Researcher: A glutamine lies on an exposed strand of the target, a nuclear transport factor 2 family protein from Halobacteria, and a 68-residue minibinder gathers a leucine, an arginine and a tryptophan around it.

The target sequence is MATLQAATTSNGVTVIDVQAVRELCESYCFGTLDWEVDDNDRLSIWGYDAFEVYGRRENGLPDYEAGQRTHEFLRALATYVEEDDELDIQTAGFTKCRFPVLASRYVVRHGDVLRADLRTLEPIED

The starting binder is SIEEDVDAMSEEDRETFYESMSDAEEALENGDDELSEENIQKAIMIALNMPDRDSGWRLAIYIVLKFQ

Modelled complex:
């Protein structure tokens, strides 16, 4: 049984509408990752998990059946990112067998989301 | 170079980073996969918490490729 061994961090990004961002973040599930909007209106995300965002069921639990909502969340968040700032979300890790390597980077700017990945594909003929 | 990226760490974080990397390598040599993974994850988190996010990203990539 492979266990995902990952970590995720971000910088703090200044957001335009703190209450809207809190409501947005509260409407999603981030696995075991934490998020915070501080007293300077900066959002940050971190924890020992991959960056995988899910919707929230009526009972408050993650809606795994509907699949990941990661890009949906980031596009919505991007509208609230202050114009001269950006959120840089970095994830790195791998499975317990160390394959495949997990690496992803999202950069969220005002109205724009960029992605960079590094993944190691395993040969099928081991 | 990874040396340049590590130089961007605080002295305390640099010491912990190198200790975690060394402990991960030793644990791997001893067949202690759980301890190896614990130390690798610690090193990754130190890298990902660097204020210089580009240096941290390059170091995180280095770590996962090194221990792949």
């Amino acid at each position: 049984m492979a266990t995902l061994q990952a970590a995720t961090t971000s910088n703090g990004v200044t957001v335009i509408d703190v209450q809207a961002v809190r409501e947005l973040c509260e409407s999603y599930c981030f696995g075991t990752l934490d998020w915070e909007v501080d007293d300077n209106d900066r959002l940050s995300i971190w924890g020992y998990d991959a960056f995988e965002v899910y919707g929230r069921r009526e009972n408050g639990l993650p809606d795994y059946e509907a699949g990941q909502r990661t890009h949906e969340f980031l596009r919505a968040l991007a509208t609230y990112v202050e114009e001269d700032d950006e959120l840089d979300i970095q994830t790195a890790g791998f499975t317990k067998c160390r394959f495949p390597v997990l690496a992803s980077r999202y950069v969220v700017r005002h109205g724009d989301v960029l992605r960079a990945d590094l993944r190691t594909l395993e040969p099928i003929e081991d | 170079s990874i040396e340049e990226d590590v130089d961007a760490m605080s002295e305390e974080d640099r010491e912990t980073f190198y200790e975690s990397m060394s402990d991960a390598e030793e644990a791997l040599e001893n067949g202690d996969d759980e301890l190896s993974e614990e130390n690798i994850q610690k090193a990754i988190m130190i890298a990902l918490n660097m204020p210089d996010r580009d240096s941290g990203w390059r170091l995180a990539i280095y770590i996962v490729l090194k221990f792949q």

Modeller: That is the target's Q90, part of a sheet covered by the binder's third and fourth helices. All the structures and outcomes here are computed, not measured. Each candidate mutates the running best, initially the starting binder, and is compared with it.

Researcher: E12, in the binder's second helix, has no steady target contact. Is E12K predicted to be good or bad for binding?

Modeller: Neither. The lysine finds no partner either, so the charge reversal probably lies too far away to matter. E12 stays.

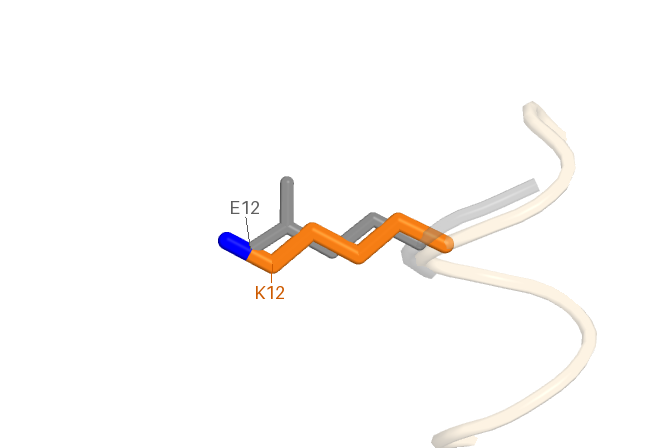
E12K, with no target residue near enough to draw; close-ups show old side chains in gray, new ones in orange and target residues in blue. The close-ups each come from a single predicted structure, whose polar contacts are dashed; the text follows the consensus of the predictions, so the two can differ.

Researcher: The binder's last residue, Q68, rests against the target's F99 and V101. Is Q68N an expected upgrade or downgrade?

Modeller: A downgrade. Asparagine keeps V101 but loses F99. It offers the same amide one carbon shorter, so reach may matter here.

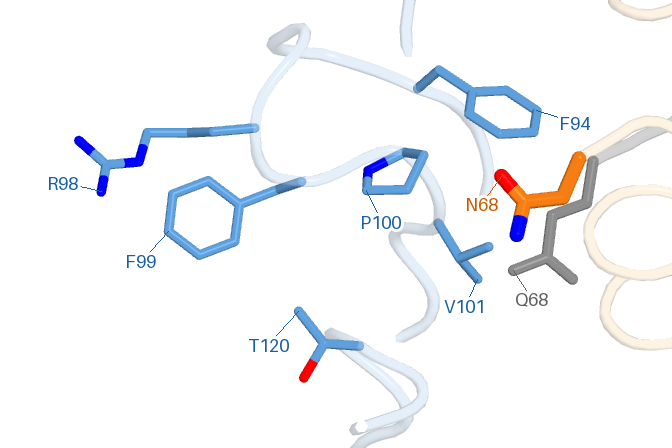
Q68N with the target's R98, F99 and V101.

Researcher: L48 in helix 3 touches the target's A7, T9 and Q90, and its backbone hydrogen-bonds to T9. How would you tag predicted binding for L48F: better, worse or tie?

Modeller: Worse, by a lot. No reliable binding arrangement emerges. A rigid ring probably cannot fit where leucine sits so close to the strands.

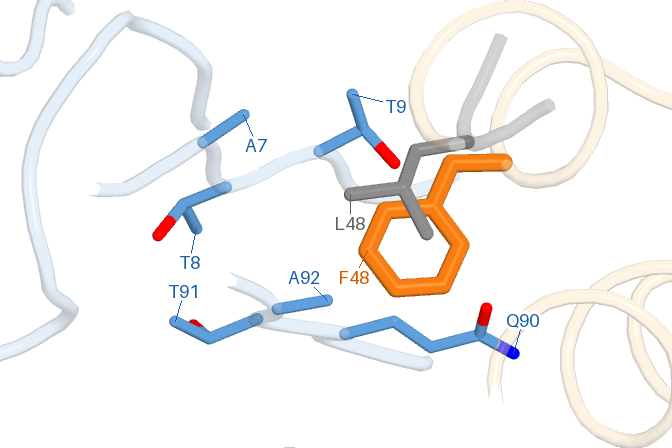
L48F with the target's A7, T9 and Q90.

Researcher: Q41 in helix 3 touches the target's Y48, while V64 in helix 4 covers its A92, G93, F94 and V101. Would Q41M/V64Y be expected to raise or lower binding?

Modeller: Lower it, most likely. Methionine meets the target's L4 and A6, but tyrosine only grazes the sheet, and the binder's Q68 loses its contacts. The ring may be too large, though this pair alone cannot assign blame.

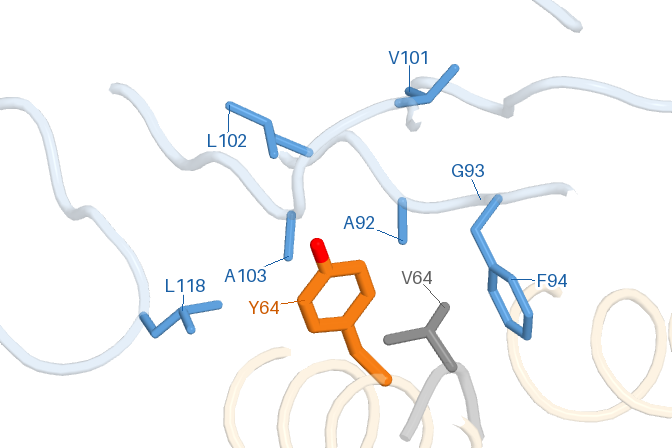
V64Y with the target's G93, F94, V101 and L102.

Researcher: Back to Q41, beside the target's Y48. Would I regret ordering Q41F, going by predicted binding?

Modeller: Not really; it is about unchanged. The ring touches the target's Q5, A6, A7, Y48 and F94, while the binder's M45 and V64 lose some packing. Gains and losses may cancel, and Q41 stays.

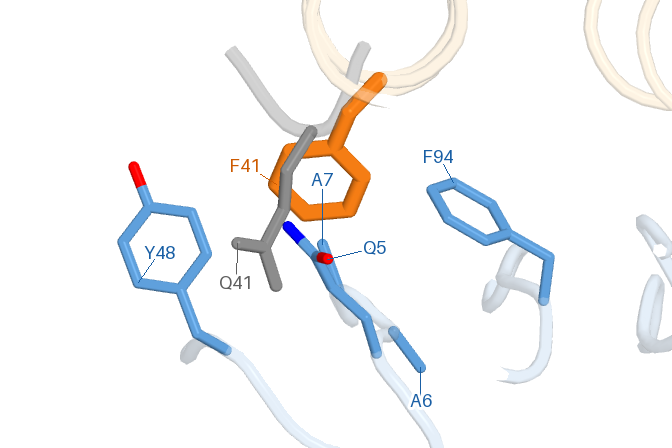
Q41F with the target's Q5, A6, A7, Y48 and F94.

Researcher: D54 in helix 4 forms a salt bridge with the target's R105. After D54W, is the binder predicted to attach better?

Modeller: No, far less well, and its placement becomes uncertain. Tryptophan removes the negative charge and adds considerable bulk; either could be responsible.

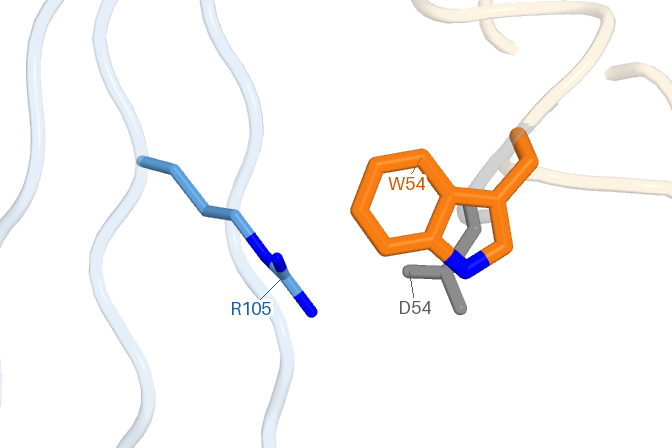
D54W with the target's R105.

Researcher: M45 in helix 3 lies against the target's T9 and Y48. R53 in helix 4 hydrogen-bonds to the target's T9, D88 and Q90 and touches S10. Is M45S/R53D good or bad for modelled binding?

Modeller: Very bad, with no dependable docking. Serine gives up hydrophobic surface, and aspartate cannot donate arginine's side-chain hydrogen bonds and might repel the target's D88. Their effects cannot be separated.

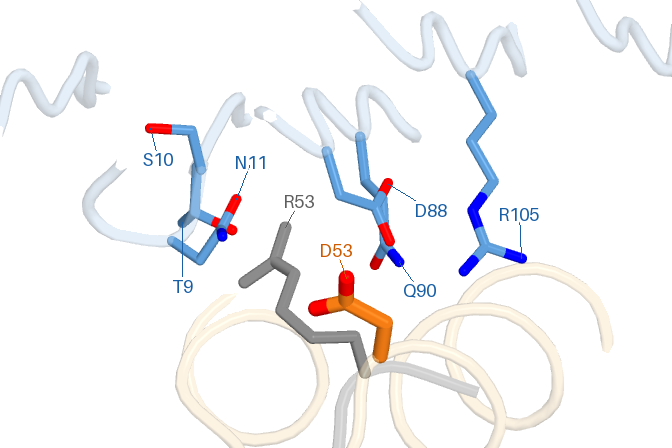
R53D, with the variant laid onto the earlier design's pose, near the target's T9, D88 and Q90.

Researcher: I44 in helix 3 sits on the target's A92. Is I44W a predicted upgrade or downgrade?

Modeller: A downgrade. Tryptophan reaches the target's A92, F94, V101 and A103, but the binder shifts. Its Q41, M45 and V64 lose contacts, and its D54 approaches the target's like-charged D88. The ring seems to gain surface at its neighbours' expense.

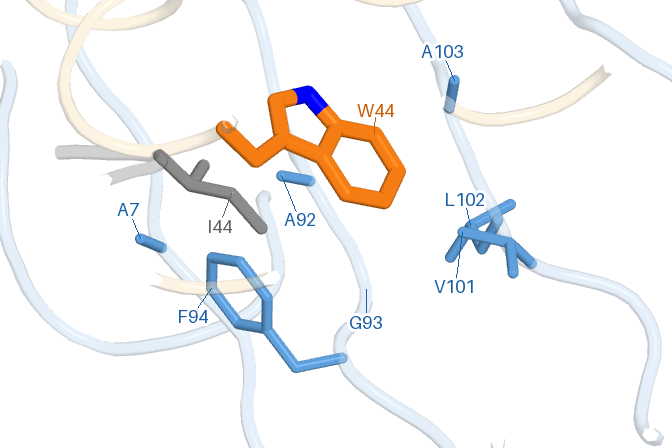
I44W with the target's A92, F94, V101 and A103.

Researcher: Q41 touches the target's Y48, and L48 its A7, T9 and Q90. Tag the prediction for Q41Y/L48A: better, worse or tie.

Modeller: Much worse; the complex cannot be placed with confidence. Since position 41 tolerates phenylalanine, I suspect the gap left by alanine, but neither mutation is isolated.

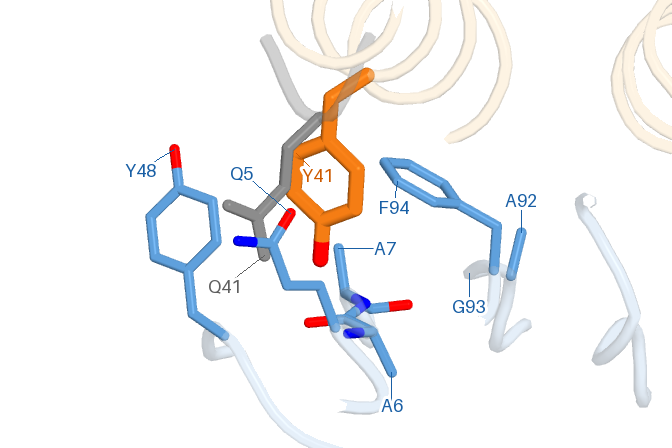
Q41Y with the target's Q5, A7, Y48 and F94.

Researcher: I40 in helix 3 contacts the target's F94, and I61 in helix 4 its L118. Should I40L/I61M raise or lower predicted binding?

Modeller: Lower it. Both partners remain, and methionine adds the target's A103, but the binder's V64, F67 and Q68 each lose a contact. Altered shapes may unsettle the end of helix 4, though the contacts give no clear cause.

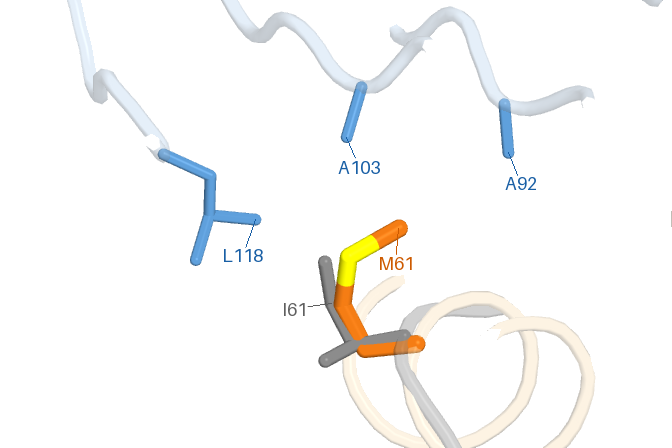
I61M with the target's A92, A103 and L118.

Researcher: In helix 4, W57 spans the target's Q90, A103, S104 and R105, and F67's backbone hydrogen-bonds to its R98. Would I regret ordering W57Q/F67Q?

Modeller: Probably; predicted binding falls sharply. Q57 retains only the target's Q90, Q67 touches its F94, and the binder's L48 and R53 lose hydrogen bonds to T9. Losing tryptophan's broad face is a plausible cause, but F67Q could contribute.

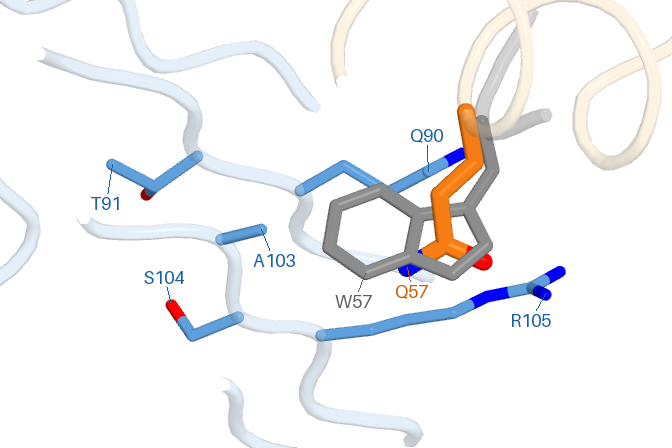
W57Q with the target's Q90, A103, S104 and R105.

Researcher: L28 in helix 2 just brushes the target's R98, and E37 in helix 3 leans on its K96. Does L28I/E37K attach better in the prediction?

Modeller: No, less well. Isoleucine has no steady contact, and lysine only skims the target's Q5. A positive charge may be unwelcome near K96 and R98, or isoleucine may disturb the binder's own packing.

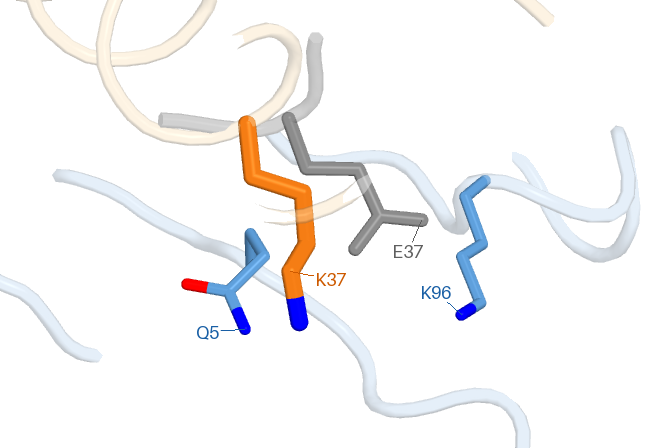
E37K with the target's Q5 and K96.

Researcher: W57 covers the sheet around the target's A103, and Q68 meets its F99 and V101. Is W57S/Q68M predicted to be good or bad for binding?

Modeller: Very bad; no convincing complex forms. Both candidates that shrink W57 fare poorly, suggesting its ring matters, although each carries another mutation.

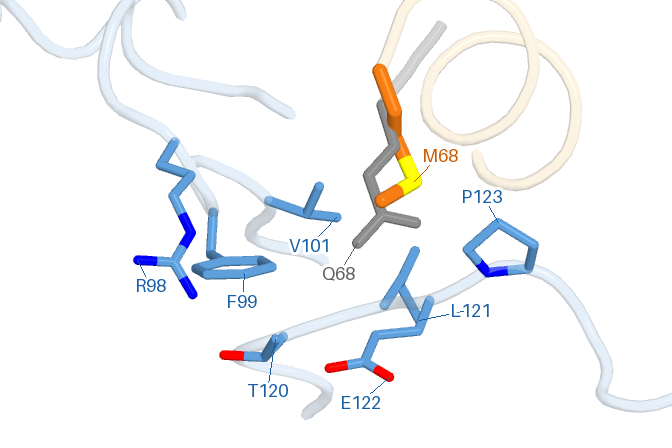
Q68M with the target's R98, F99 and V101.

Researcher: E37 lies against the target's K96. Is E37Q an expected upgrade or downgrade?

Modeller: Neither; a sideways move. Glutamine touches the target's Q5 instead, so glutamate's charge seems to add little as positioned. The starting binder remains the running best.

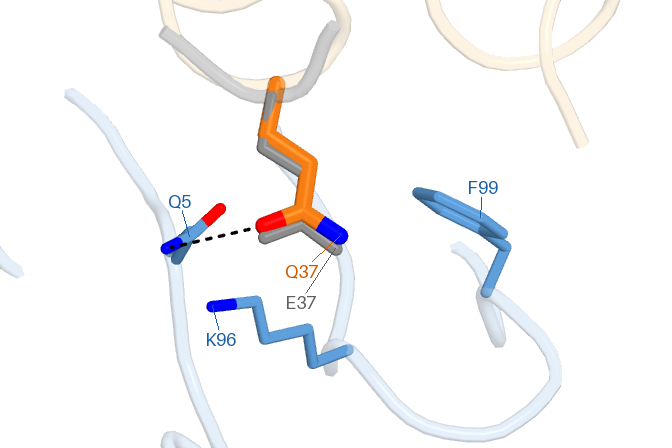
E37Q with the target's Q5, K96 and F99.

Researcher: Now Q41M alone, replacing the glutamine against the target's Y48. Is predicted binding better, worse or a tie?

Modeller: Better, and it becomes the running best. Methionine keeps the target's Y48 and adds Q5, A6 and A7, although the binder's F67 loses its hydrogen bond. A flexible nonpolar chain may settle here more easily than phenylalanine's ring. This also points to V64Y as the liability in the earlier pair.

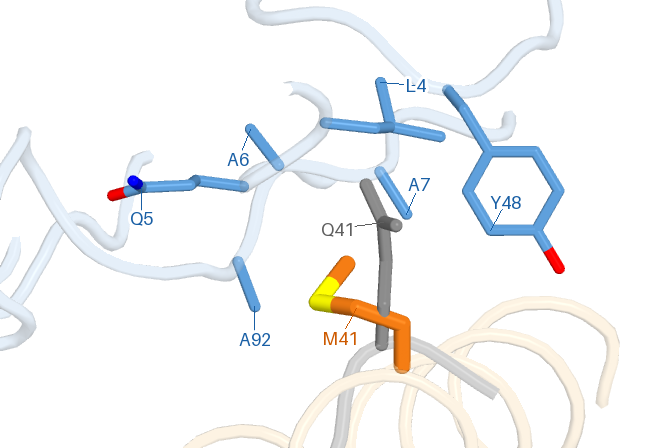
Q41M with the target's Q5, A6, A7 and Y48.

Researcher: With M41 in place, L48 touches the target's A7 and T9 and keeps its backbone hydrogen bond. Would L48Y be expected to raise or lower binding?

Modeller: Lower it greatly, leaving no trustworthy arrangement. As with phenylalanine, the space appears unsuited to an aromatic ring.

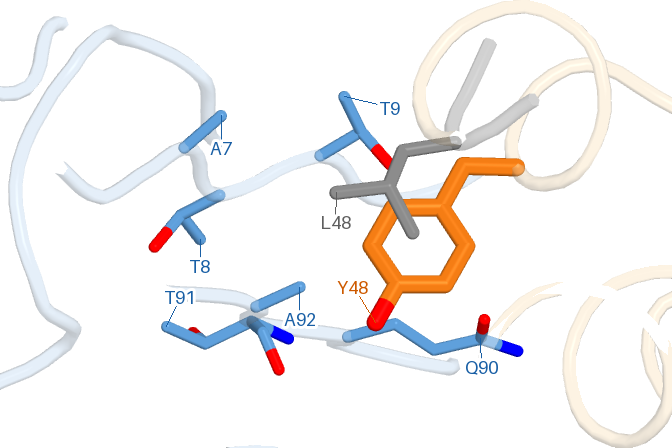
L48Y with the target's A7, T9 and Q90.

Researcher: V64 covers the target's A92, G93, F94 and V101. Would I regret ordering V64E?

Modeller: Probably; modelled binding gets worse. Glutamate hydrogen-bonds to the target's backbone at G93 and A103 but loses F94, and the binder's Q68 leaves V101. Those bonds may not repay stripping water from a charge. Together with tyrosine, this suggests a spot for something compact and nonpolar.

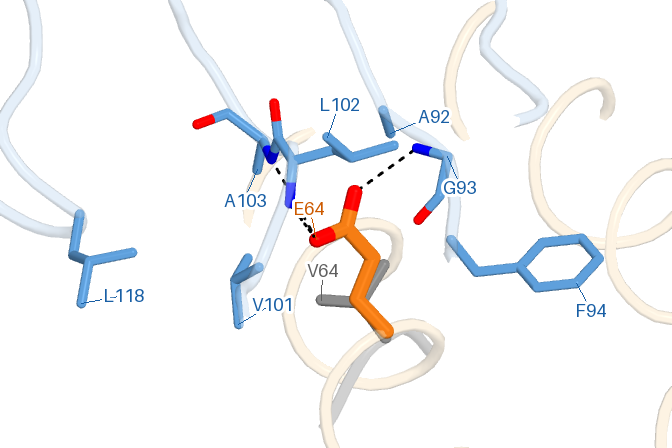
V64E with the target's G93, F94, V101 and A103.

Researcher: R53's side chain hydrogen-bonds to the target's T9 and to the backbone of T9 and D88. Is R53K predicted to attach better?

Modeller: No, far less well. Lysine touches the target's N11, D88 and Q90, but only its backbone bond to Q90 survives. Charge is evidently not enough: arginine's flat, forked tip can bridge strands as lysine's single amino group apparently cannot.

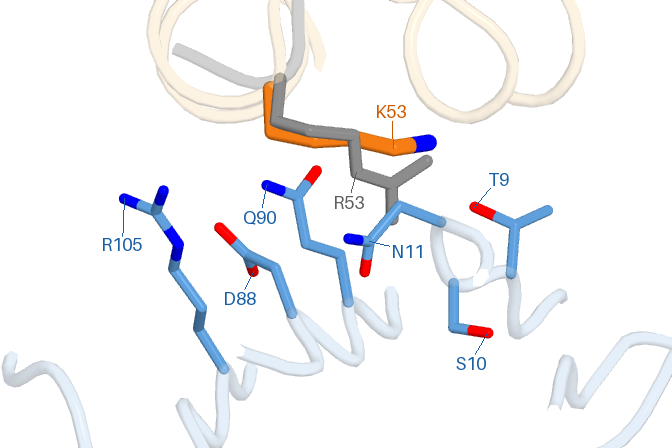
R53K with the target's T9, N11, D88 and Q90.

Researcher: In the running best, E37 only grazes the target's R98, and M41 touches its Q5, A6, A7 and Y48. Is E37D/M41T good or bad for predicted binding?

Modeller: Good, and both mutations are kept. Aspartate forms a salt bridge with the target's R98 and touches F94, while threonine retains only Y48. The binder's I44, M45 and L48 gain the target's F94, A7 and T91 respectively, though V64 loses A92. Shorter side chains may let helix 3 seat better, but neither mutation can take the credit alone.

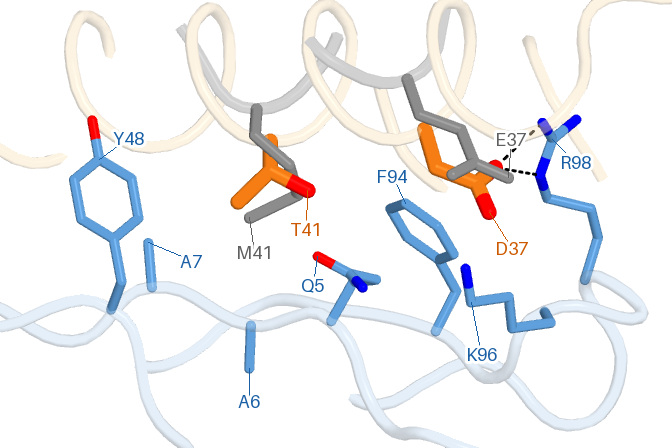
E37D/M41T with the target's Y48, F94 and R98.

Researcher: Which design comes out best overall?

Modeller: That one, E37D/Q41T relative to the start, with better predicted binding and a confidently modelled interface.

Its sequence is SIEEDVDAMSEEDRETFYESMSDAEEALENGDDELSDENITKAIMIALNMPDRDSGWRLAIYIVLKFQ

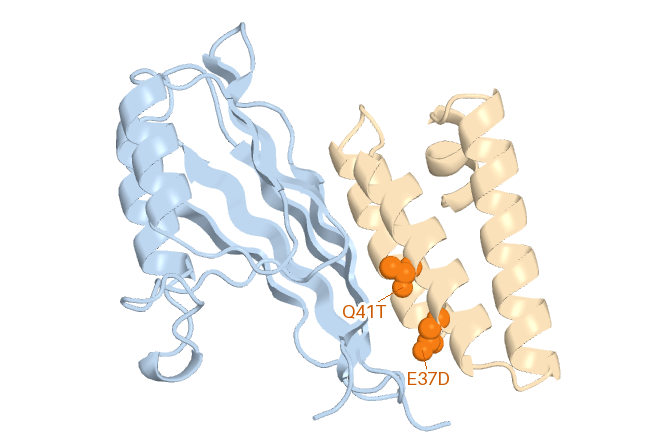
The whole final complex, with the target pale blue, the binder pale orange and side chains that differ from the start as orange spheres.

Researcher: What does this target want from a binder?

Modeller: The predictions favor arginine at binder position 53, bonding to the target's T9 and D88, leucine at 48 against its A7 and T9, and aspartate at 54 opposite its R105. Tryptophan at 57 also looks important, on evidence from paired mutations. Around the target's A92, F94 and V101, they favor modest hydrophobic side chains such as the binder's I40, I44 and V64, with glutamine rather than asparagine at 68.

Helix 3 offers room for change: methionine at 41, or better still threonine there together with aspartate at 37, facing the target's R98. The predictions argue against aromatic rings at 44, 48, 54 and 64, glutamate at 64 and lysine at 53. Extra contacts at one position are no sure gain when they cost the neighbours their fit.